# Fitting a minibinder to a STAS/SEC14 domain

How can a small protein cover a broad greasy surface and also satisfy the charged and polar groups beside it? That is the problem posed by this STAS/SEC14 domain-containing protein from Archangiaceae, which a 91-residue minibinder meets with two of its helices. However plausible they look, all structures and binding effects here are predictions, not measurements.

Target sequence: MDPDSPSPGSRDGSPPDSTLFDDSRWPLLVLRLPGNLSTPEHLACLDAFAAYLQRGERFVMLVDLSRVGMVPLDQRWRQVEWFEKHERALLKCVQGTAVLLTSPLVQLSLSAILHFIRFYPPLATFADLAGAEAWAARRMHEVGLTQLQDPR

Starting binder: MSARDRRHLMVLYFMLAFWFIHLMQTLDAIAKNGDGDDGEEEIAETIKEYLEEFTEIFERFLRRYRRRRRAGGDDDEDDEDEDEDEDEEDD

This is the structural model for those sequences.
């Protein structure tokens, strides 16, 4: 462990912080990002997201970026490369993305762009959690996904 | 433009949406922290850095697109036809 695995533990012994991903309302997948991530935390977050894609199920995301500030260059490029690598899985699995942004400037700027450009899968921005959740629930209904009482 | 090309283009748009979000969040943070000449210079450098990233994201998309066309030679209508080599792993 210690020599070769800086965060060994069980598979989730030192998991990606569970406050980052919340799958308790699957097929709604919630991701809450803190203001900053260390390199290992960022890698763990991307690995966890890849694991959700590997399930092969369709889902809707709610991404809370409200605490995120400046994102370091290396993390931005790692994210781009990750999207490039997982392009097909993202298009097949993610049925929509609600983005929570508390900065009025950021939220309104992106909302204006989204008024003229329709993304596939759909992407929408929100200033409050309740709006984001309502949109995600509606989107799940539109694509035939229901929030089952988690029988899994 | 083929259906496969449209799907790739939509993922490019998704990546650029997050590029734009990161840019705007960074500019908002700079505006809240700084006043005066240091803030203006930091904004200018940030915009330059993000424009360089935009260009590279787009160039990487074009290189992937050209490589797939050259390797495949034809467009299948099937979704799983696109770039079966590296992105999906690991088949």
């Amino acid at each position: 462990m210690d020599p070769d695995s800086p965060s060994p533990g069980s598979r989730d012994g030192s998991p990606p912080d569970s406050t980052l991903f919340d799958d308790s309302r699957w097929p709604l997948l919630v991701l809450r990002l803190p203001g900053n991530l260390s390199t290992p935390e960022h890698l763990a977050c991307l690995d966890a997201f890849a694991a959700y894609l590997q399930r092969g199920e369709r889902f809707v995301m709610l991404v809370d970026l409200s605490r995120v500030g400046m994102v370091p260059l290396d993390q931005r490029w790692r994210q781009v490369e990750w999207f490039e690598k997982h392009e097909r899985a993202l298009l097949k699995c993610v049925q929509g993305t609600a983005v929570l942004l508390t900065s009025p400037l950021v939220q309104l700027s992106l909302s204006a762009i989204l008024h003229f450009i329709r993304f596939y899968p759909p992407l929408a921005t929100f200033a409050d959690l309740a709006g984001a959740e309502a949109w995600a629930a509606r989107r799940m209904h539109e694509v035939g996904l229901t929030q089952l009482q988690d029988p899994r | 433009m083929s259906a496969r090309d449209r799907r790739h283009l939509m993922v490019l748009y998704f990546m650029l949406a997050f590029w734009f979000i990161h840019l705007m969040q960074t500019l908002d943070a700079i505006a809240k922290n700084g006043d005066g000449d240091d803030g203006e210079e930091e904004i200018a450098e940030t915009i330059k850095e993000y424009l360089e990233e935009f260009t590279e994201i787009f160039e990487r998309f074009l290189r992937r697109y050209r490589r797939r066309r050259r390797a495949g030679g034809d467009d299948d209508e099937d979704d799983e036809d696109e770039d079966e080599d590296e992105d999906e792993e690991d088949d």

Mutations are always in the binder, and each design is built from and compared with the best design so far.

## Helix 1 and the binder's tail

Problem: What does H22Q+E82Y do to the starting design?

Solution: The design is predicted to bind more weakly and is dropped. In helix 1, His22 touches target Val71 and Arg76 and hydrogen-bonds to target Gln79, whereas Gln22 keeps only Val71. Position 82, in helix 3, has no steady contact either way, so the lost ring is the likelier cause.

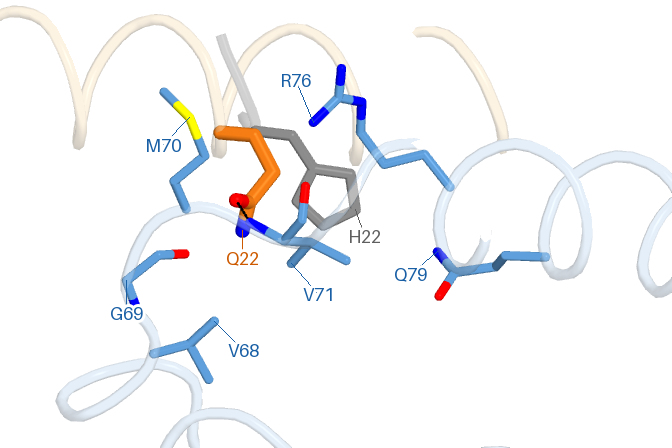
H22Q, with the old side chain gray, the new one orange, and target residues including Val71, Arg76 and Gln79 blue. Only one of the repeated predictions is pictured each time, with dashes for its possible hydrogen bonds; only those that persist from model to model count as bonds in the text.

Problem: How does D90E, near the binder's C-terminus, fare?

Solution: It is predicted to be neutral and is not kept. Neither acid holds on to the target from this loop.

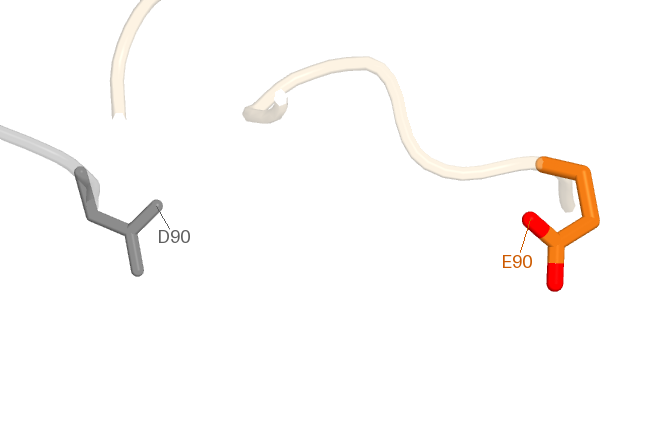
D90E, with the old binder laid onto the new pose and no target residue near enough to draw.

Problem: What follows from A17L+T26A+A29Y, all in helix 1?

Solution: Predicted affinity is higher, and all three mutations carry forward. Leu17 keeps alanine's contact with target Phe119 and also reaches target Leu123. Ala26 stays against target Met70, and Tyr29 rests on that methionine, which Ala29 only grazes. Fuller nonpolar coverage probably outweighs binder Met24 leaving target Leu105, though no single mutation can be credited.

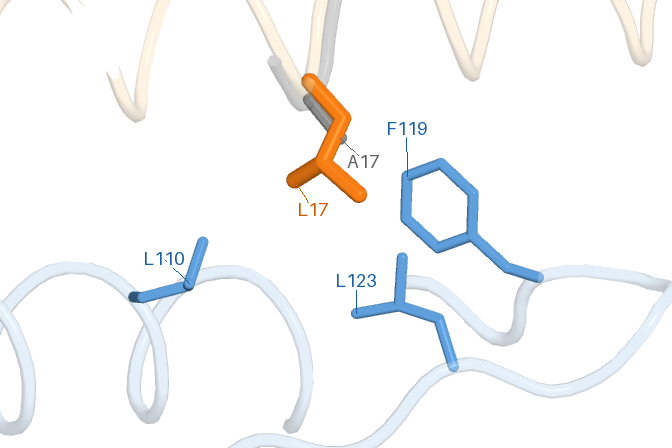
A17L beside target Leu110, Phe119 and Leu123.

Problem: What is the effect of Q25L+G72H?

Solution: The pair is computed to be favorable and joins the best design so far. Gln25 hydrogen-bonds to the backbone of target Leu65 and touches target Val68 and Leu101. Leu25 gives up the bond and sits against target Val68 and Val106, nonpolar neighbors that plausibly suit it better. His72, in helix 2, makes no steady contact, but its contribution is not isolated.

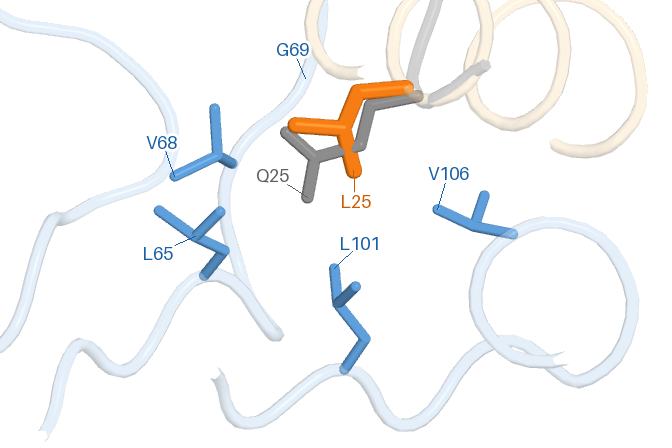
Q25L among target Leu65, Val68, Leu101 and Val106.

## The two-helix binding face

Problem: How does Y13F+R60A, one mutation in each helix, compare?

Solution: It is predicted to bind much more weakly and is discarded. Phe13 touches target Phe119 just as tyrosine does. Ala60, however, loses arginine's packing on target Trp77 and its salt bridge to target Glu84, making it the main suspect. Binder Glu49 also loses its bridge to target Arg76.

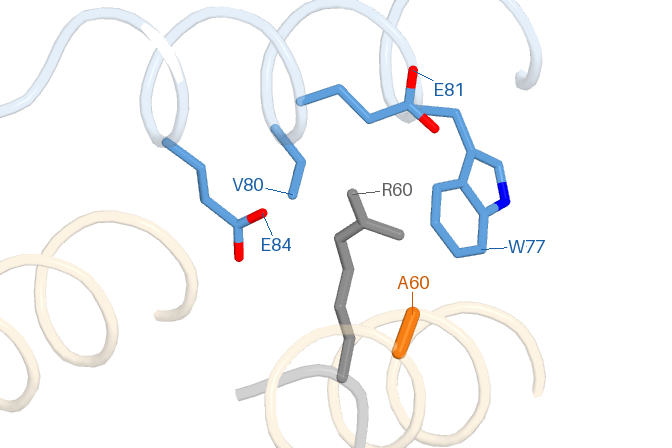
R60A near target Trp77, Val80, Glu81 and Glu84.

Problem: What happens with V11M+F14I+M15L in helix 1?

Solution: Predicted affinity is about the same, so the mutations are not adopted. Phe14 lies against target Phe83, Phe119, Tyr120 and Pro121, while Ile14 only brushes target Leu91 and Phe119. Met11 preserves valine's contacts, and Leu15 adds target Val80. Binder His22 loses its hydrogen bond as binder His8 gains one, so gains and losses may cancel.

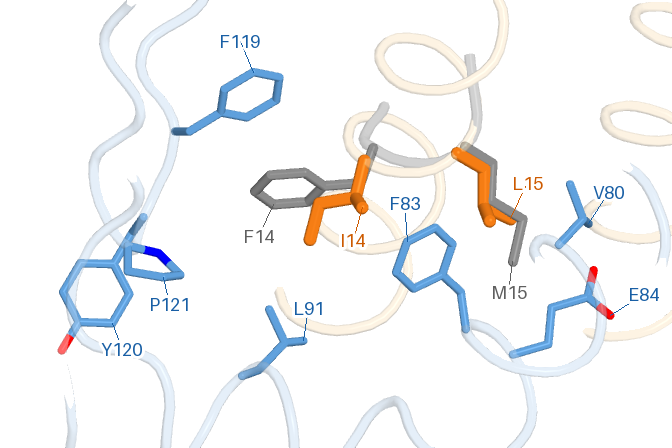
F14I and M15L with target residues including Val80, Phe83, Phe119 and Tyr120.

Problem: What does E53I do in helix 2?

Solution: It is predicted to be strongly deleterious and is rejected. Isoleucine still lies against target Arg76 and Trp77 but cannot form glutamate's salt bridge to Arg76. Covering that positive charge without a counter-charge is probably costly.

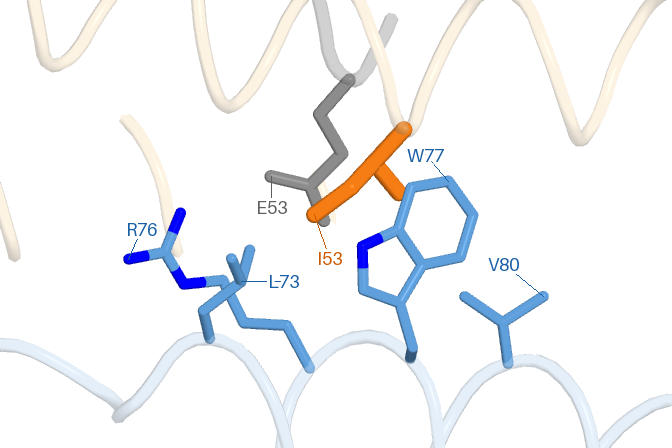
E53I beside target Leu73, Arg76 and Trp77.

Problem: How does H22Y affect helix 1's fit?

Solution: This design is predicted to bind more tightly and becomes the best design so far. Tyr22 retains histidine's contacts with target Val71 and Arg76 and its hydrogen bond to target Gln79, and now packs against Gln79 too. The larger ring seems to fill the space better while remaining polar at its tip. Binder His8 also gains a hydrogen bond to target Glu87.

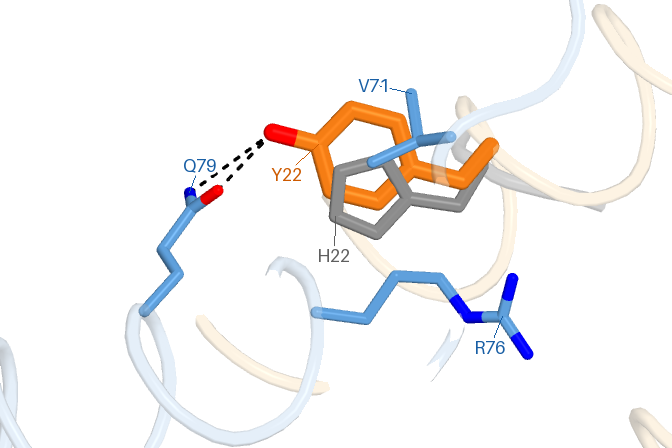
H22Y with target Val71, Arg76 and Gln79.

## Helix 1 side chains and the terminal loop

Problem: What is the result of H8T+F18M+Y29L?

Solution: The combination is computed to be highly unfavorable and is dropped. Thr8 loses histidine's hydrogen bond to target Glu87, Met18 trades target Phe83 for Gln79, and Leu29 scarcely reaches target Met70. Three rings disappear together, so the blame cannot be divided.

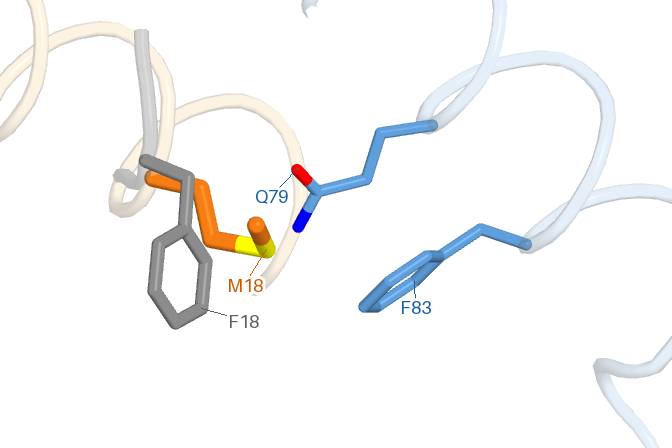
F18M near target Gln79 and Phe83.

Problem: What does Y22M do?

Solution: Predicted affinity is lower, and tyrosine stays. Met22 still touches target Val71 and Arg76 but loses both the packing and the hydrogen bond with target Gln79. Together with the glutamine result, this suggests a preference for a ring that can hydrogen-bond.

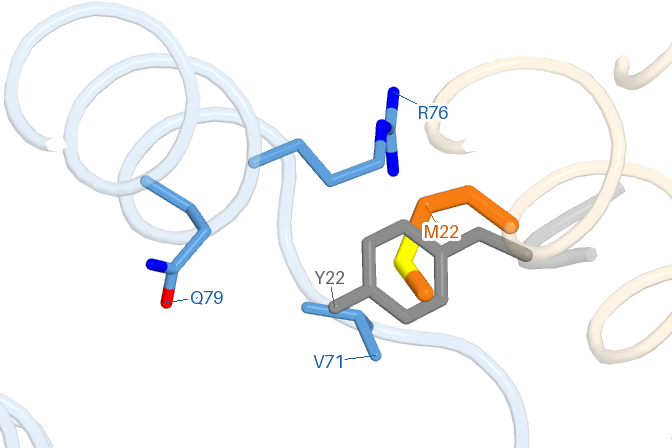
Y22M with target Val71, Arg76 and Gln79.

Problem: How does D90E fare in the updated binder?

Solution: Again it is predicted to be neutral and is left out. This loop position still has no steady partner on the target.

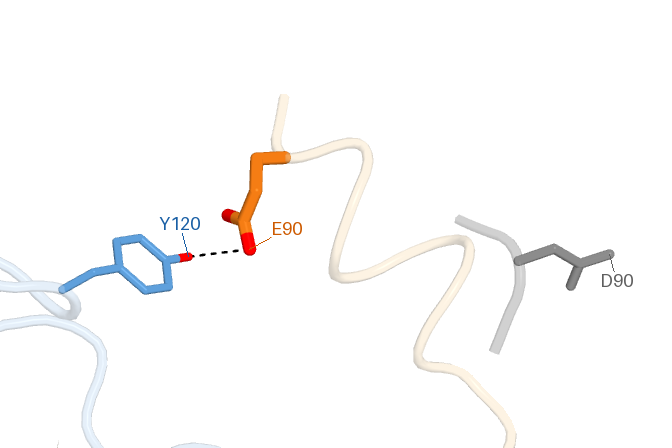
D90E and target Tyr120, with the old binder laid onto the new pose.

Problem: What comes of A26I+D28Y in helix 1?

Solution: The design is predicted to bind far more weakly and is discarded. Beforehand, Ala26 touches target Met70, while Asp28 hydrogen-bonds to target Ser103 and contacts target Val106. The mutant cannot be placed on the target reliably, so its contacts are unknown. Crowding or loss of the hydrogen bond are only guesses.

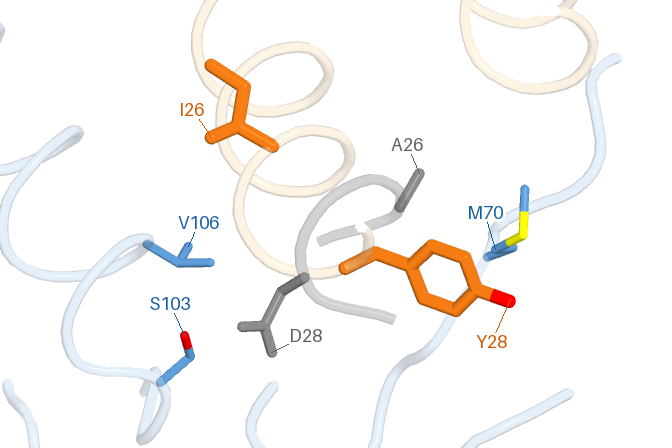
A26I and D28Y laid onto the earlier design's pose, near target Met70, Ser103 and Val106.

## Helix 2 and the target's charged helix

Problem: What is the effect of R64Y?

Solution: Predicted affinity is essentially unchanged, and arginine stays. Arg64 forms a salt bridge with target Glu84, whereas Tyr64 makes no steady contact. The bridge appears dispensable, perhaps because binder Arg60 also pairs with Glu84.

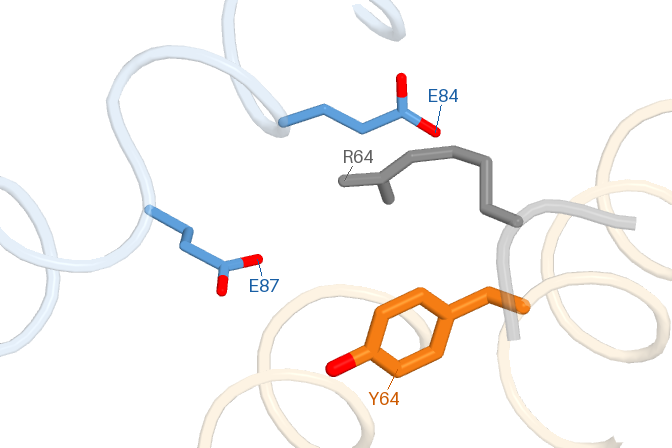
R64Y near target Glu84 and Glu87.

Problem: How does Y50F+E53D+R60F compare?

Solution: It is computed to be unfavorable and is not kept. Phe50 loses tyrosine's hydrogen bond to target Arg76, and the shorter Asp53 keeps the salt bridge to Arg76 but no longer packs against it. Phe60 covers target Trp77, Val80 and Glu84 without arginine's bridge to Glu84. The added nonpolar contact apparently fails to repay these combined losses.

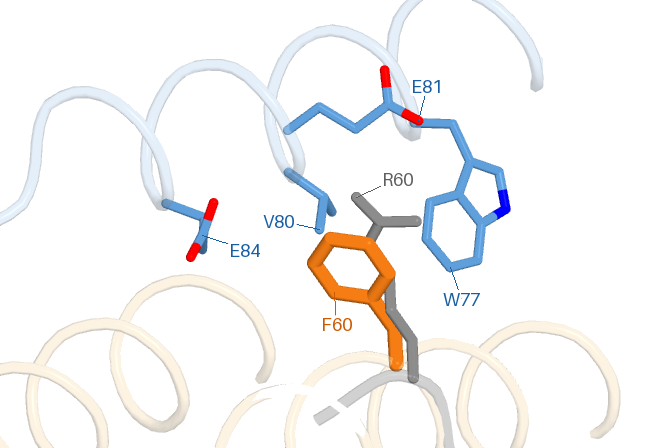
R60F beside target Trp77, Val80 and Glu84.

Problem: What does I57L+R64H do?

Solution: The pair is predicted to be deleterious and is dropped. Leu57 touches target Trp77 and Val80 as isoleucine does, His64 loses the bridge to target Glu84, and binder His8 lets go of target Glu87. Since R64Y sheds the same bridge at no predicted cost, the contacts do not clearly explain this result.

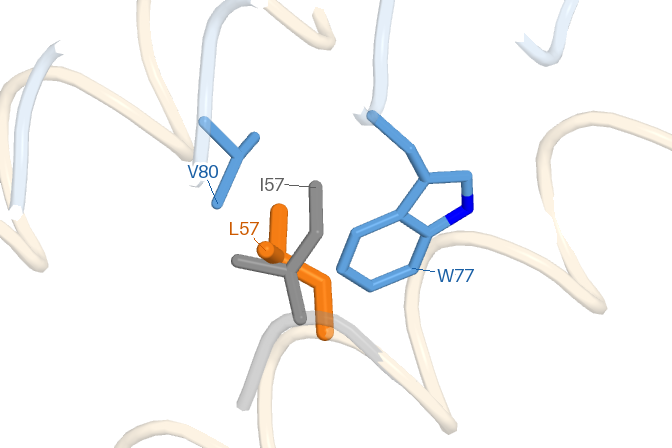
I57L against target Trp77 and Val80.

## What this target wants

The best design overall carries A17L+H22Y+Q25L+T26A+A29Y+G72H. It has a confidently modelled interface and is predicted to bind much more tightly than the start.

Final binder: MSARDRRHLMVLYFMLLFWFIYLMLALDYIAKNGDGDDGEEEIAETIKEYLEEFTEIFERFLRRYRRRRRAHGDDDEDDEDEDEDEDEEDD

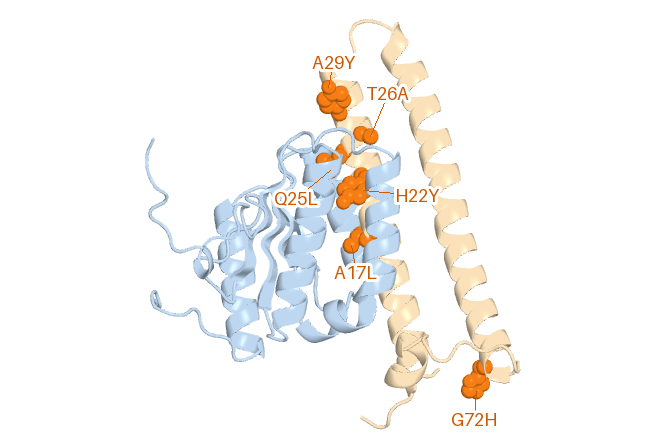
The final complex, with the target pale blue, the binder pale orange, and side chains that differ from the start as orange spheres.

On binder helix 1, the predictions favor generous nonpolar coverage: Leu17 against target Phe119 and Leu123, Leu25 against target Val68 and Val106, and Tyr29 on target Met70, although each arrives alongside other mutations. Position 22 favors a hydrogen-bonding ring facing target Gln79, with tyrosine the best of those tried.

On binder helix 2, they favor charge pairing, most clearly Glu53 with target Arg76 and probably Arg60 with target Glu84. Binder positions 64 and 90 look more forgiving.

The predictions argue against a nonpolar residue at binder position 53, removing the charge at 60, stripping the rings from 8, 18 and 29 together, and enlarging 26 and 28 at once.